# Reading a Nanobody Interface on a Helical, Charge-Rich Target

The target is a DNA polymerase beta-like N-terminal domain-containing protein from Chloroflexota; the sequence shown may be one domain of a longer protein. The binder is a nanobody, a single antibody domain that reaches its target mainly through three loops, CDR1, CDR2 and CDR3. Residues are numbered sequentially along each chain as shown, not by an antibody scheme.

Target sequence: MSNEEISSIFRELADLLIQKKENWFKIRSYRKVADEIDKLPVDLSVLSNENRLREIPGVGDAIEKKIKEILTTGKLQLIERLKSEIEEELIEKPR

Starting nanobody, the first baseline: QVQLQESGGGLVQAGGSLRLSCAASGRTSGISIMGWFRQAPGKEREFVAAIVRSLGIIYDADSVKGRFAISRDNAKNTVYLQMNSLKPEDTAVYYCAADAYVRIGGYHQWHLYWGQGTQVTVSS

Modelled complex:
Amino acid sequence: MSNEEISSIFRELADLLIQKKENWFKIRSYRKVADEIDKLPVDLSVLSNENRLREIPGVGDAIEKKIKEILTTGKLQLIERLKSEIEEELIEKPR
Amino acid sequence: QVQLQESGGGLVQAGGSLRLSCAASGRTSGISIMGWFRQAPGKEREFVAAIVRSLGIIYDADSVKGRFAISRDNAKNTVYLQMNSLKPEDTAVYYCAADAYVRIGGYHQWHLYWGQGTQVTVSS
């Protein structure tokens, strides 16, 4: 999975969090991580295998776990949950 | 690349109102979220309110909920902060902020821009 595919997942997460009215700082943290992933000179999988994900600016414990989930499963389950929650909210409170 | 200009600060008595404005200029097409932070003497800068430019979604800090209202005029690239029922504890420098997706150094990336700040002083 390419770095660009992974950074795109984090940008999608940020967009979903905007729709959920999440904290602006949390939204910004995911956007910043996506930007830093795009700048990397090496694949994220290499950094993960070397236990070096925390060297990436903005990557702490929670984001490291998300990167590992994406690298191992090809997706992020939080995204699927947020999409489902947003869809349910539209059905229950239509505009 | 993006410049933010605040206006509307000043001295006001407790219980009064002020309206802050922040106009964005320069490369404004990438702006996603605009908002306000404040910093009182000896304290860290704290979030006040923000609005998503395209969707109109609003975020408020609990400390100002029900008293402050953020709004936007997208045609003018401007956000407003209506501050009502002001308290001495609201005394601070108020900073406009904009989070924008811009091209820097060959990459499109998110960058947080800041205004110079405007002083709000609430006297008892």

The site on the target is mostly helical. Its hydrophobic part is built from W24 and F25, with I18 and I27 nearby. Around it lies a dense set of charges: R28, R31 and K39 are basic, while D35 and D38 are acidic. K21 and E22 sit in a loop at one edge.

The starting nanobody meets this surface with all three loops and part of its framework. In CDR1, I33 packs against W24 and S32 hydrogen-bonds to R31. In CDR2, A50 covers W24, V52 and I57 reach I18, and Y59 lies over K21 and E22. In CDR3, D99 pairs with R28, L112 rests on W24 and R28, W110 contacts R31 and D35, and Y107 and Q109 extend to K39. Framework residues F37 and F47 add aromatic contact with W24 and F25.

Everything said here about structure or binding comes from computer prediction, not from measurement. Each mutant below is compared with the baseline, meaning the best design so far.

## 1. Y107M

Y107 sits in CDR3, where its ring packs against the target's K39. The replacement, Y107M, exchanges an aromatic side chain with a hydroxyl group for a flexible, unbranched hydrophobic one.

The mutant is a poorer predicted binder than the baseline, which stays in place. The model does not settle on a trustworthy placement for M107, so there are no new contacts to interpret. One plausible reading is that methionine lacks the aromatic face that tyrosine offers to the lysine.

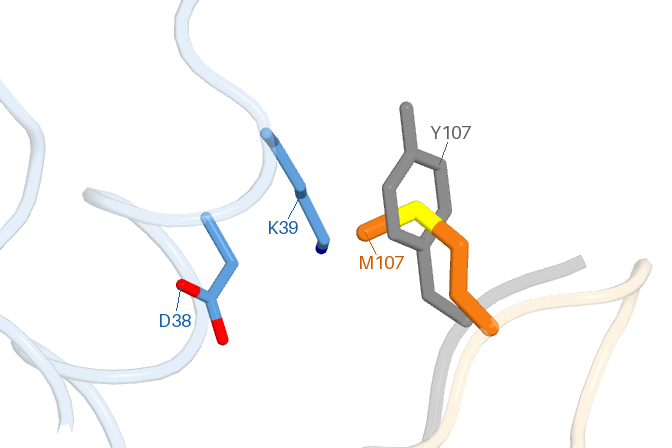
Close-up of Y107M, with the old side chain in gray, the new one in orange and target residues D38 and K39 in blue. In every panel, a dashed line is a polar contact in that particular model; some don't hold up in repeat predictions, and the text doesn't count them.

## 2. I33Y

I33, in CDR1, packs on the target's W24, in the hydrophobic part of the site. I33Y puts a larger, aromatic side chain with a polar hydroxyl group in its place.

Predicted affinity decreases sharply, and the baseline is unchanged. The bound arrangement of this mutant is not predicted with confidence, so the fate of the W24 contact cannot be read. Tyrosine's extra bulk is a likely problem at a position already close to a large tryptophan.

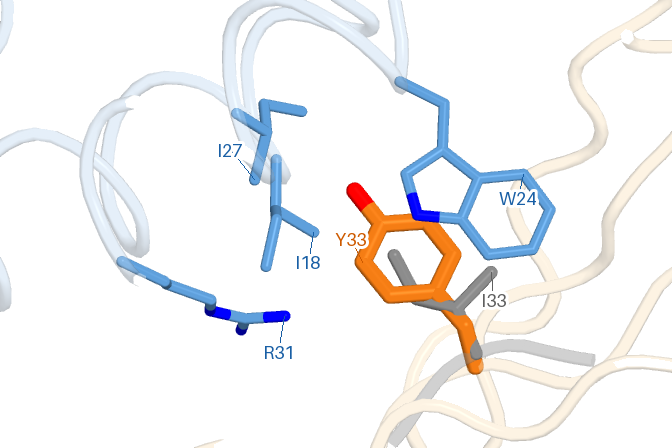
Close-up of I33Y, with target residues I18, W24, I27 and R31.

## 3. Q109Y

Q109, in CDR3, lies between opposite charges on the target: it packs on D35 and hydrogen-bonds to K39. Q109Y replaces its compact amide with a bulky aromatic ring.

The mutant falls far behind the baseline in silico and is not carried forward. Again the prediction gives no dependable pose, so no contact of Y109 can be described. The loss may reflect the missing amide, which suits a polar, charged neighborhood, or the added size; this mutant cannot separate the two.

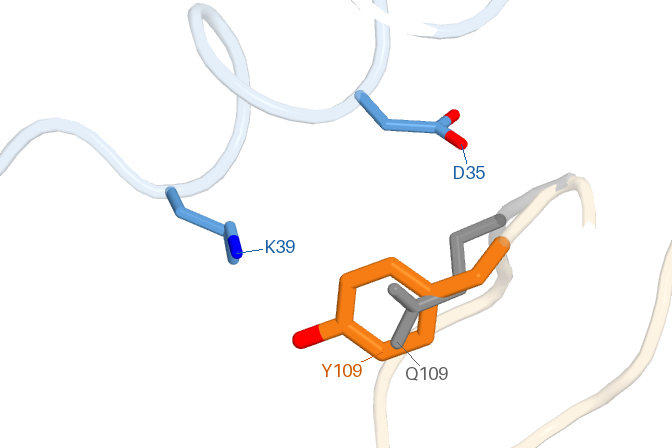
Close-up of Q109Y, with target residues D35 and K39.

## 4. S32D

S32 is a small, neutral CDR1 residue that hydrogen-bonds to the target's R31. S32D keeps the side chain short but gives it a negative charge.

Predicted affinity increases by a large margin, and the S32D design becomes the new baseline. D32 now forms a salt bridge with R31 in place of the neutral hydrogen bond. Elsewhere, Y59 gains packing on I27, while W110 gives up its packing on D35. The probable reason for the gain is charge: an acidic side chain complements an arginine better than a neutral one does.

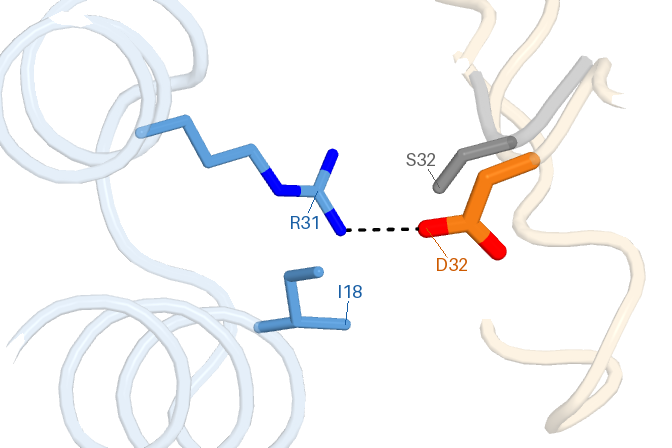
Close-up of S32D, with target residues I18 and R31.

## 5. D99E

In the current baseline, D99 of CDR3 packs on W24 and R28 and forms salt bridges with both R28 and R31. D99E preserves the negative charge and lengthens the side chain by one carbon.

The mutant is a much poorer predicted binder, so D99 is retained. E99 keeps both salt bridges and the packing on R28, and it exchanges its packing on W24 for a hydrogen bond to that residue. Around it, I33 loses contact with I18 and L112 loses contact with R28. Charge is preserved, so it cannot account for the drop; the longer side chain may disturb its neighbors, though the contacts do not fully explain so large a loss.

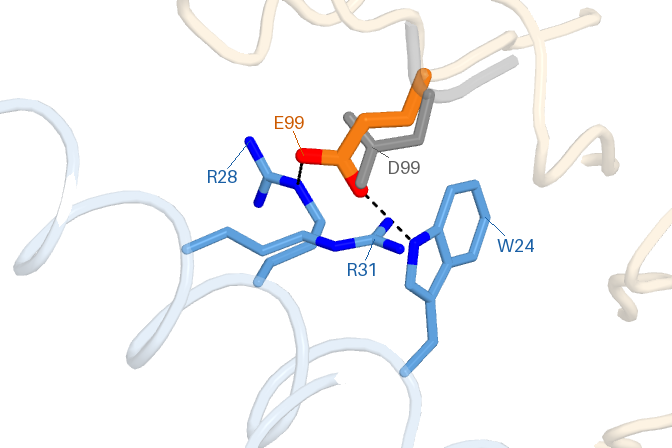
Close-up of D99E, with target residues W24, R28 and R31.

## 6. Y101F

Y101, in CDR3, sits at the margin of the interface, making only slight contact with the target's R11 and D35. Y101F removes the hydroxyl group and leaves the ring.

The two designs are effectively level in silico, and the baseline stays as it was. F101 packs somewhat more fully on R11, with no predicted benefit. The hydroxyl group appears to matter little at this marginal position.

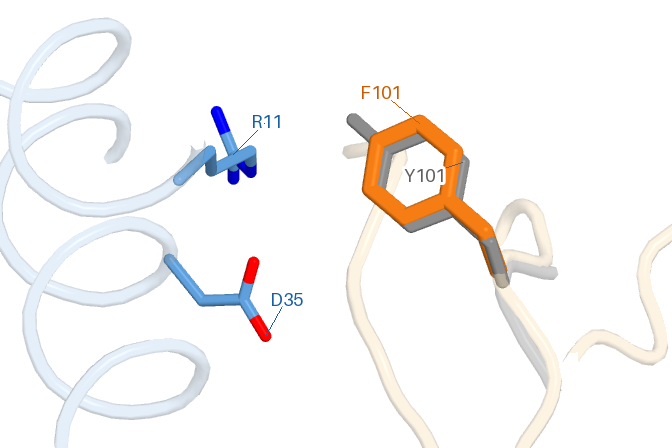
Close-up of Y101F, with target residues R11 and D35.

## 7. Y107R

This mutant returns to Y107, whose ring packs on the target's K39. Y107R introduces a long, positively charged side chain beside D38 as well as K39.

It underperforms the baseline in silico and is set aside. R107 still packs on K39, and its side chain adds a hydrogen bond to the backbone of D38. That extra bond does not compensate. Arginine places a positive charge near a lysine, and, like methionine at this position, it lacks tyrosine's aromatic ring; either could contribute to the loss.

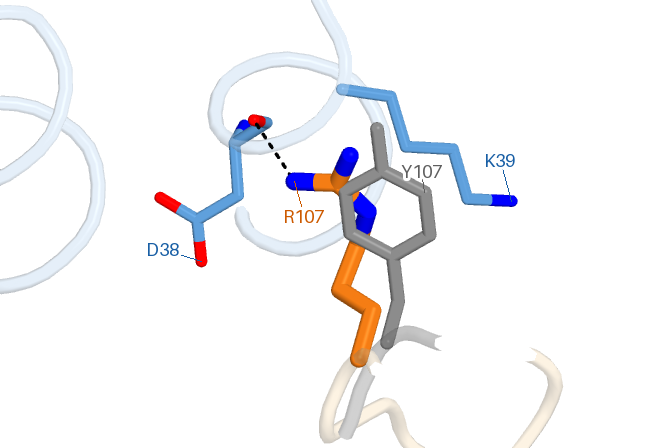
Close-up of Y107R, with target residues D38 and K39.

## 8. L112H

L112, in CDR3, packs on the target's W24 and R28. L112H substitutes a polar, ring-shaped side chain for a purely hydrophobic one.

Predicted affinity decreases, and leucine stays. H112 keeps its packing on R28 and adds a hydrogen bond to it, but no longer covers W24. There are changes elsewhere too: L55 gains contact with I18, while I33 loses I18, Y59 loses I27 and D99 loses its salt bridge with R31. A likely cause is that a polar side chain is a weak substitute for leucine beside tryptophan.

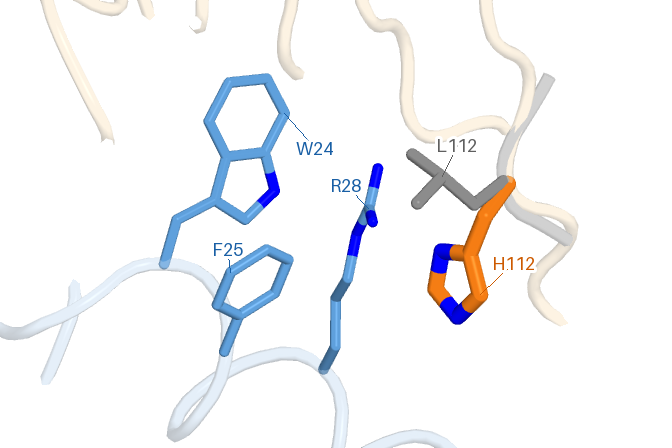
Close-up of L112H, with target residues W24, F25 and R28.

## 9. V52Y

V52 is a CDR2 residue that packs on the target's I18. V52Y offers the same isoleucine a much larger aromatic surface.

The mutant is predicted to bind about as well as the baseline, which is kept. Y52 still packs on I18. Meanwhile I33 loses its contact with I18, Y59 its contact with I27, and D99 its packing on W24. The larger side chain may gain surface while displacing other contacts, but the contacts alone do not show why the balance comes out even.

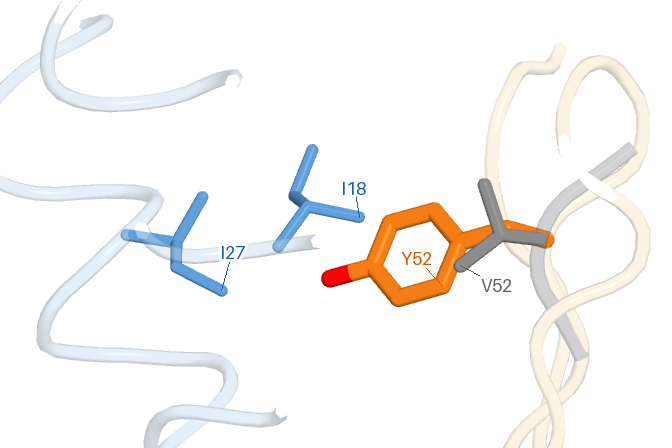
Close-up of V52Y, with target residues I18 and I27.

## 10. D99T

D99 is changed again, this time to a side chain without charge. In the baseline it packs on W24 and R28 and holds salt bridges with R28 and R31. Threonine is similar in size and can form hydrogen bonds, but cannot form a salt bridge.

The mutant is a far poorer predicted binder, and D99 remains. No reliable pose emerges, so the contacts of T99 are unknown. The missing negative charge opposite two arginines is the most direct explanation.

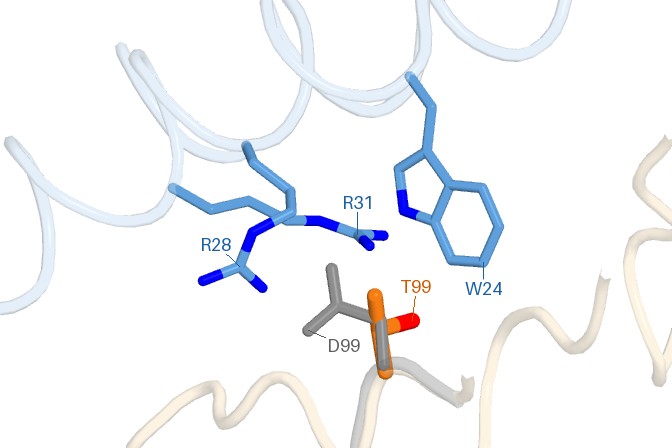
Close-up of D99T, with the mutant laid onto the earlier design's pose beside target residues W24, R28 and R31.

## 11. Y59W

Y59, in CDR2, packs on the target's K21, E22 and I27. Y59W replaces it with tryptophan, a larger aromatic side chain that can still form a hydrogen bond.

The mutant outperforms the baseline in silico, by a clear though not dramatic margin, and becomes the new baseline. W59 packs on K21, and its side chain hydrogen-bonds to the backbone of E22. I58 gains a backbone hydrogen bond to K21, and L112 gains packing on F25. Against that, V52 loses I18 and D99 loses its salt bridge with R31. The larger aromatic surface with a retained polar group probably suits this loop edge, although the shifts elsewhere may share in the effect.

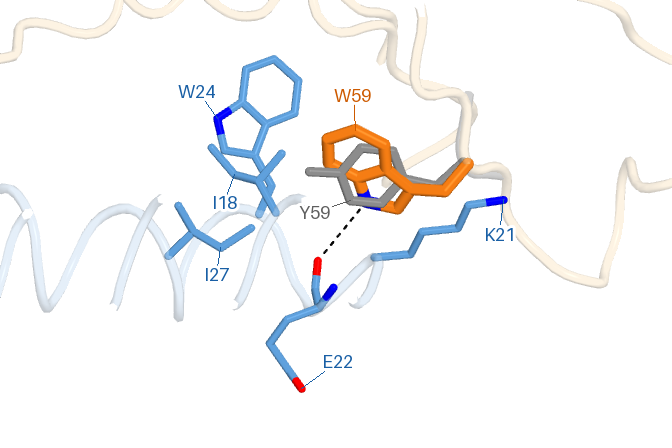
Close-up of Y59W, with target residues I18, K21, E22, W24 and I27.

## 12. Q109D

Q109 still packs on the target's D35 and hydrogen-bonds to K39. Q109D makes the side chain slightly shorter and negatively charged.

The mutant ranks below the baseline in predicted binding, and glutamine stays. D109 forms salt bridges with K32 and K39, but its charge also lies close to the like charges of D35 and E36. W110 gains a backbone hydrogen bond to K32, while I58 loses its own to K21. Repulsion from the acidic neighbors may offset the new salt bridges; a neutral amide avoids that conflict.

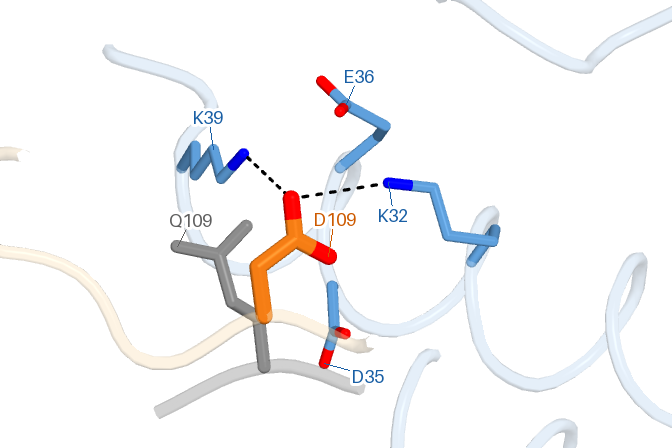
Close-up of Q109D, with target residues K32, D35, E36 and K39.

## 13. H108N

H108, in CDR3, lies at the periphery, with only marginal contact to the target's R11 and D35. H108N replaces its ring with a smaller, polar amide.

Predicted binding is essentially unchanged, so the baseline stands. N108 has the same faint contacts with R11 and D35. A side chain that contributes so little contact leaves little for a replacement to alter.

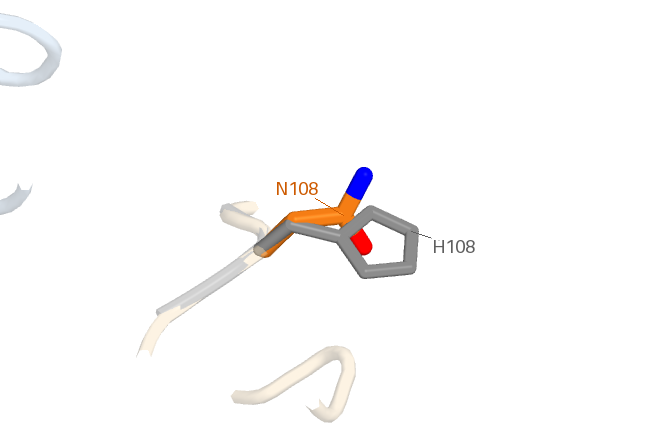
Close-up of H108N, where no target residue is close enough to be drawn.

## 14. L112D

L112 now packs on the target's W24, F25 and R28. L112D places a short, negatively charged side chain there, near basic residues but also against the aromatic pair.

Predicted affinity falls steeply, and leucine is retained. D112 packs on R28 and forms salt bridges with R28 and K32, yet the contacts with W24 and F25 disappear. As with histidine at this position, new polar interactions do not make up for the loss of hydrophobic contact, which is the probable reason for the decline.

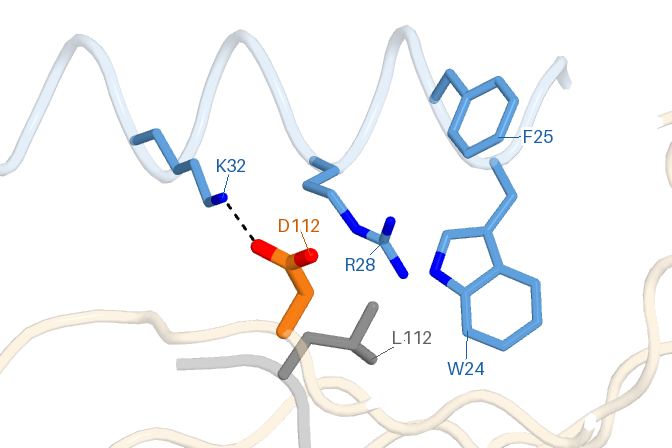
Close-up of L112D, with target residues W24, F25, R28 and K32.

## 15. A97V

A97, at the start of CDR3, packs on the target's W24. A97V is a modest enlargement that stays hydrophobic.

The mutant and the baseline are nearly indistinguishable in silico, and the baseline is kept. V97 still packs on W24. V52 gains I18 and Y107 gains D38, while I33 loses I18, I57 loses Q19 and L112 loses F25. The direct contact is conserved, and the mixed changes around it offer no clear reason to expect a shift either way.

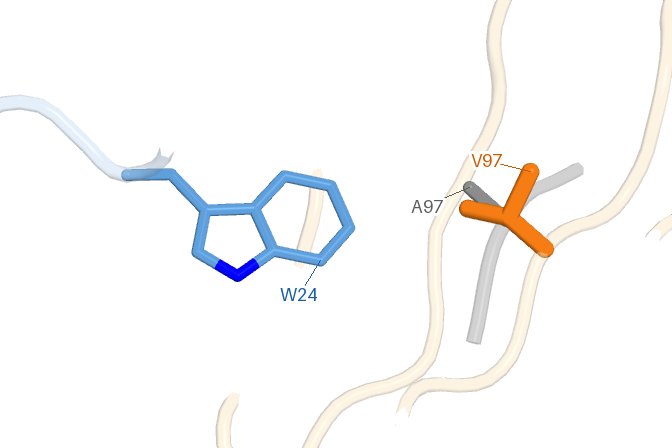
Close-up of A97V, with target residue W24.

## 16. I33W

I33 of CDR1 packs on the target's I18 and W24. I33W introduces the largest of the natural side chains, aromatic and mostly hydrophobic.

The mutant is a much poorer predicted binder, so isoleucine remains. W33 keeps W24 but loses I18. F47 gains F25, and I57 and W59 gain I18; in exchange, A50 loses W24, I57 loses Q19 and W59 loses K21. Excess size is the likeliest fault, and it would also fit the result for tyrosine here.

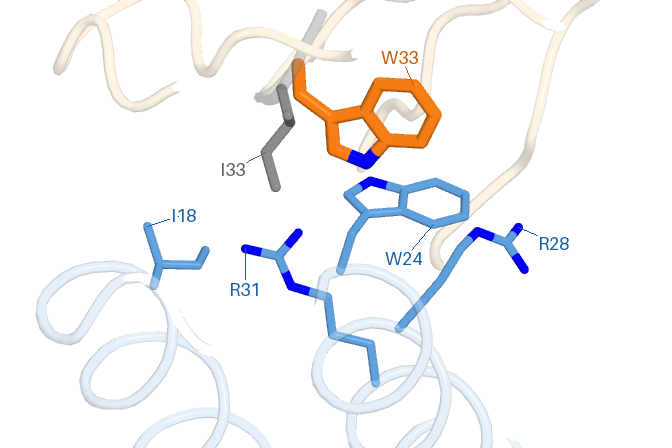
Close-up of I33W, with target residues I18, W24, R28 and R31.

## 17. D99Q

In the present baseline, D99 packs on the target's W24 and R28 and forms a salt bridge with R28. D99Q brings in a longer, neutral amide.

Predicted binding is far weaker than the baseline's, and D99 stays. Q99 keeps only a hydrogen bond to R28. F47 gains F25, and I57 and W59 gain I18, but I57 loses Q19, A97 loses W24 and L112 loses F25. The loss of negative charge beside arginine is a sufficient inference, though the added length may also count.

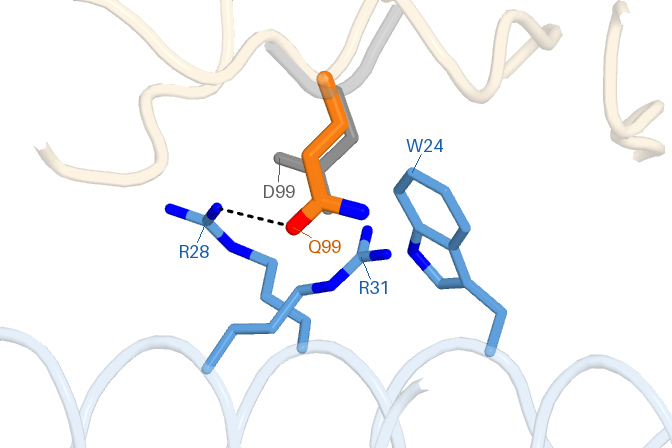
Close-up of D99Q, with target residues W24, R28 and R31.

## The best design and what this target wants

The best design overall carries two replacements relative to the starting nanobody, S32D and Y59W, and is predicted to bind far better than that start.

Best design: QVQLQESGGGLVQAGGSLRLSCAASGRTSGIDIMGWFRQAPGKEREFVAAIVRSLGIIWDADSVKGRFAISRDNAKNTVYLQMNSLKPEDTAVYYCAADAYVRIGGYHQWHLYWGQGTQVTVSS

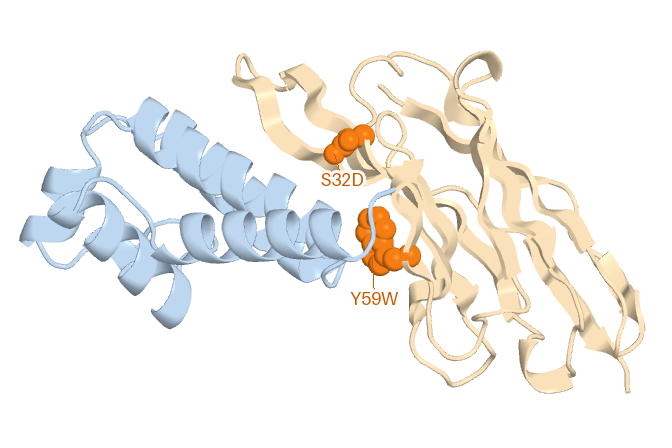
The whole final complex, with the target in pale blue, the binder in pale orange and the side chains that differ from the start as orange spheres.

The predictions favor a binder that covers the target's W24 and F25 with well-fitted hydrophobic groups and meets its arginines with short acidic ones. At position 33, isoleucine is favored; both larger aromatic replacements are predicted to cost a great deal. At 112, leucine is favored, and polar or charged side chains are best avoided even when they find partners in R28 or K32. F37, F47, A50 and W114 also contact this aromatic pair, but none of them is varied here, so their individual importance is untested.

For the basic residues, the predictions favor aspartate at both 32 and 99. At 32, it pairs with R31, and only serine is available for comparison. At 99, it pairs with R28, and the evidence is broader: neutral threonine and glutamine both fare far worse, and so does glutamate, which suggests that length matters as well as charge.

Toward D35, D38 and K39, the mixed charges appear to call for more restraint. Neutral glutamine is favored at 109 over both tyrosine and aspartate, and tyrosine at 107 over both methionine and arginine. An added charge here can meet a like charge as easily as an opposite one.

At the edge formed by K21 and E22, tryptophan is favored over tyrosine at 59, the only comparison made there. Positions 52, 97, 101 and 108 each tolerate the single replacement tried, with little predicted change, so they seem less promising places to seek improvement, although other side chains remain untested. The broader lesson is that a new hydrogen bond or salt bridge is not enough by itself: the predictions favor it only when it does not cost hydrophobic contact, fit or charge balance nearby.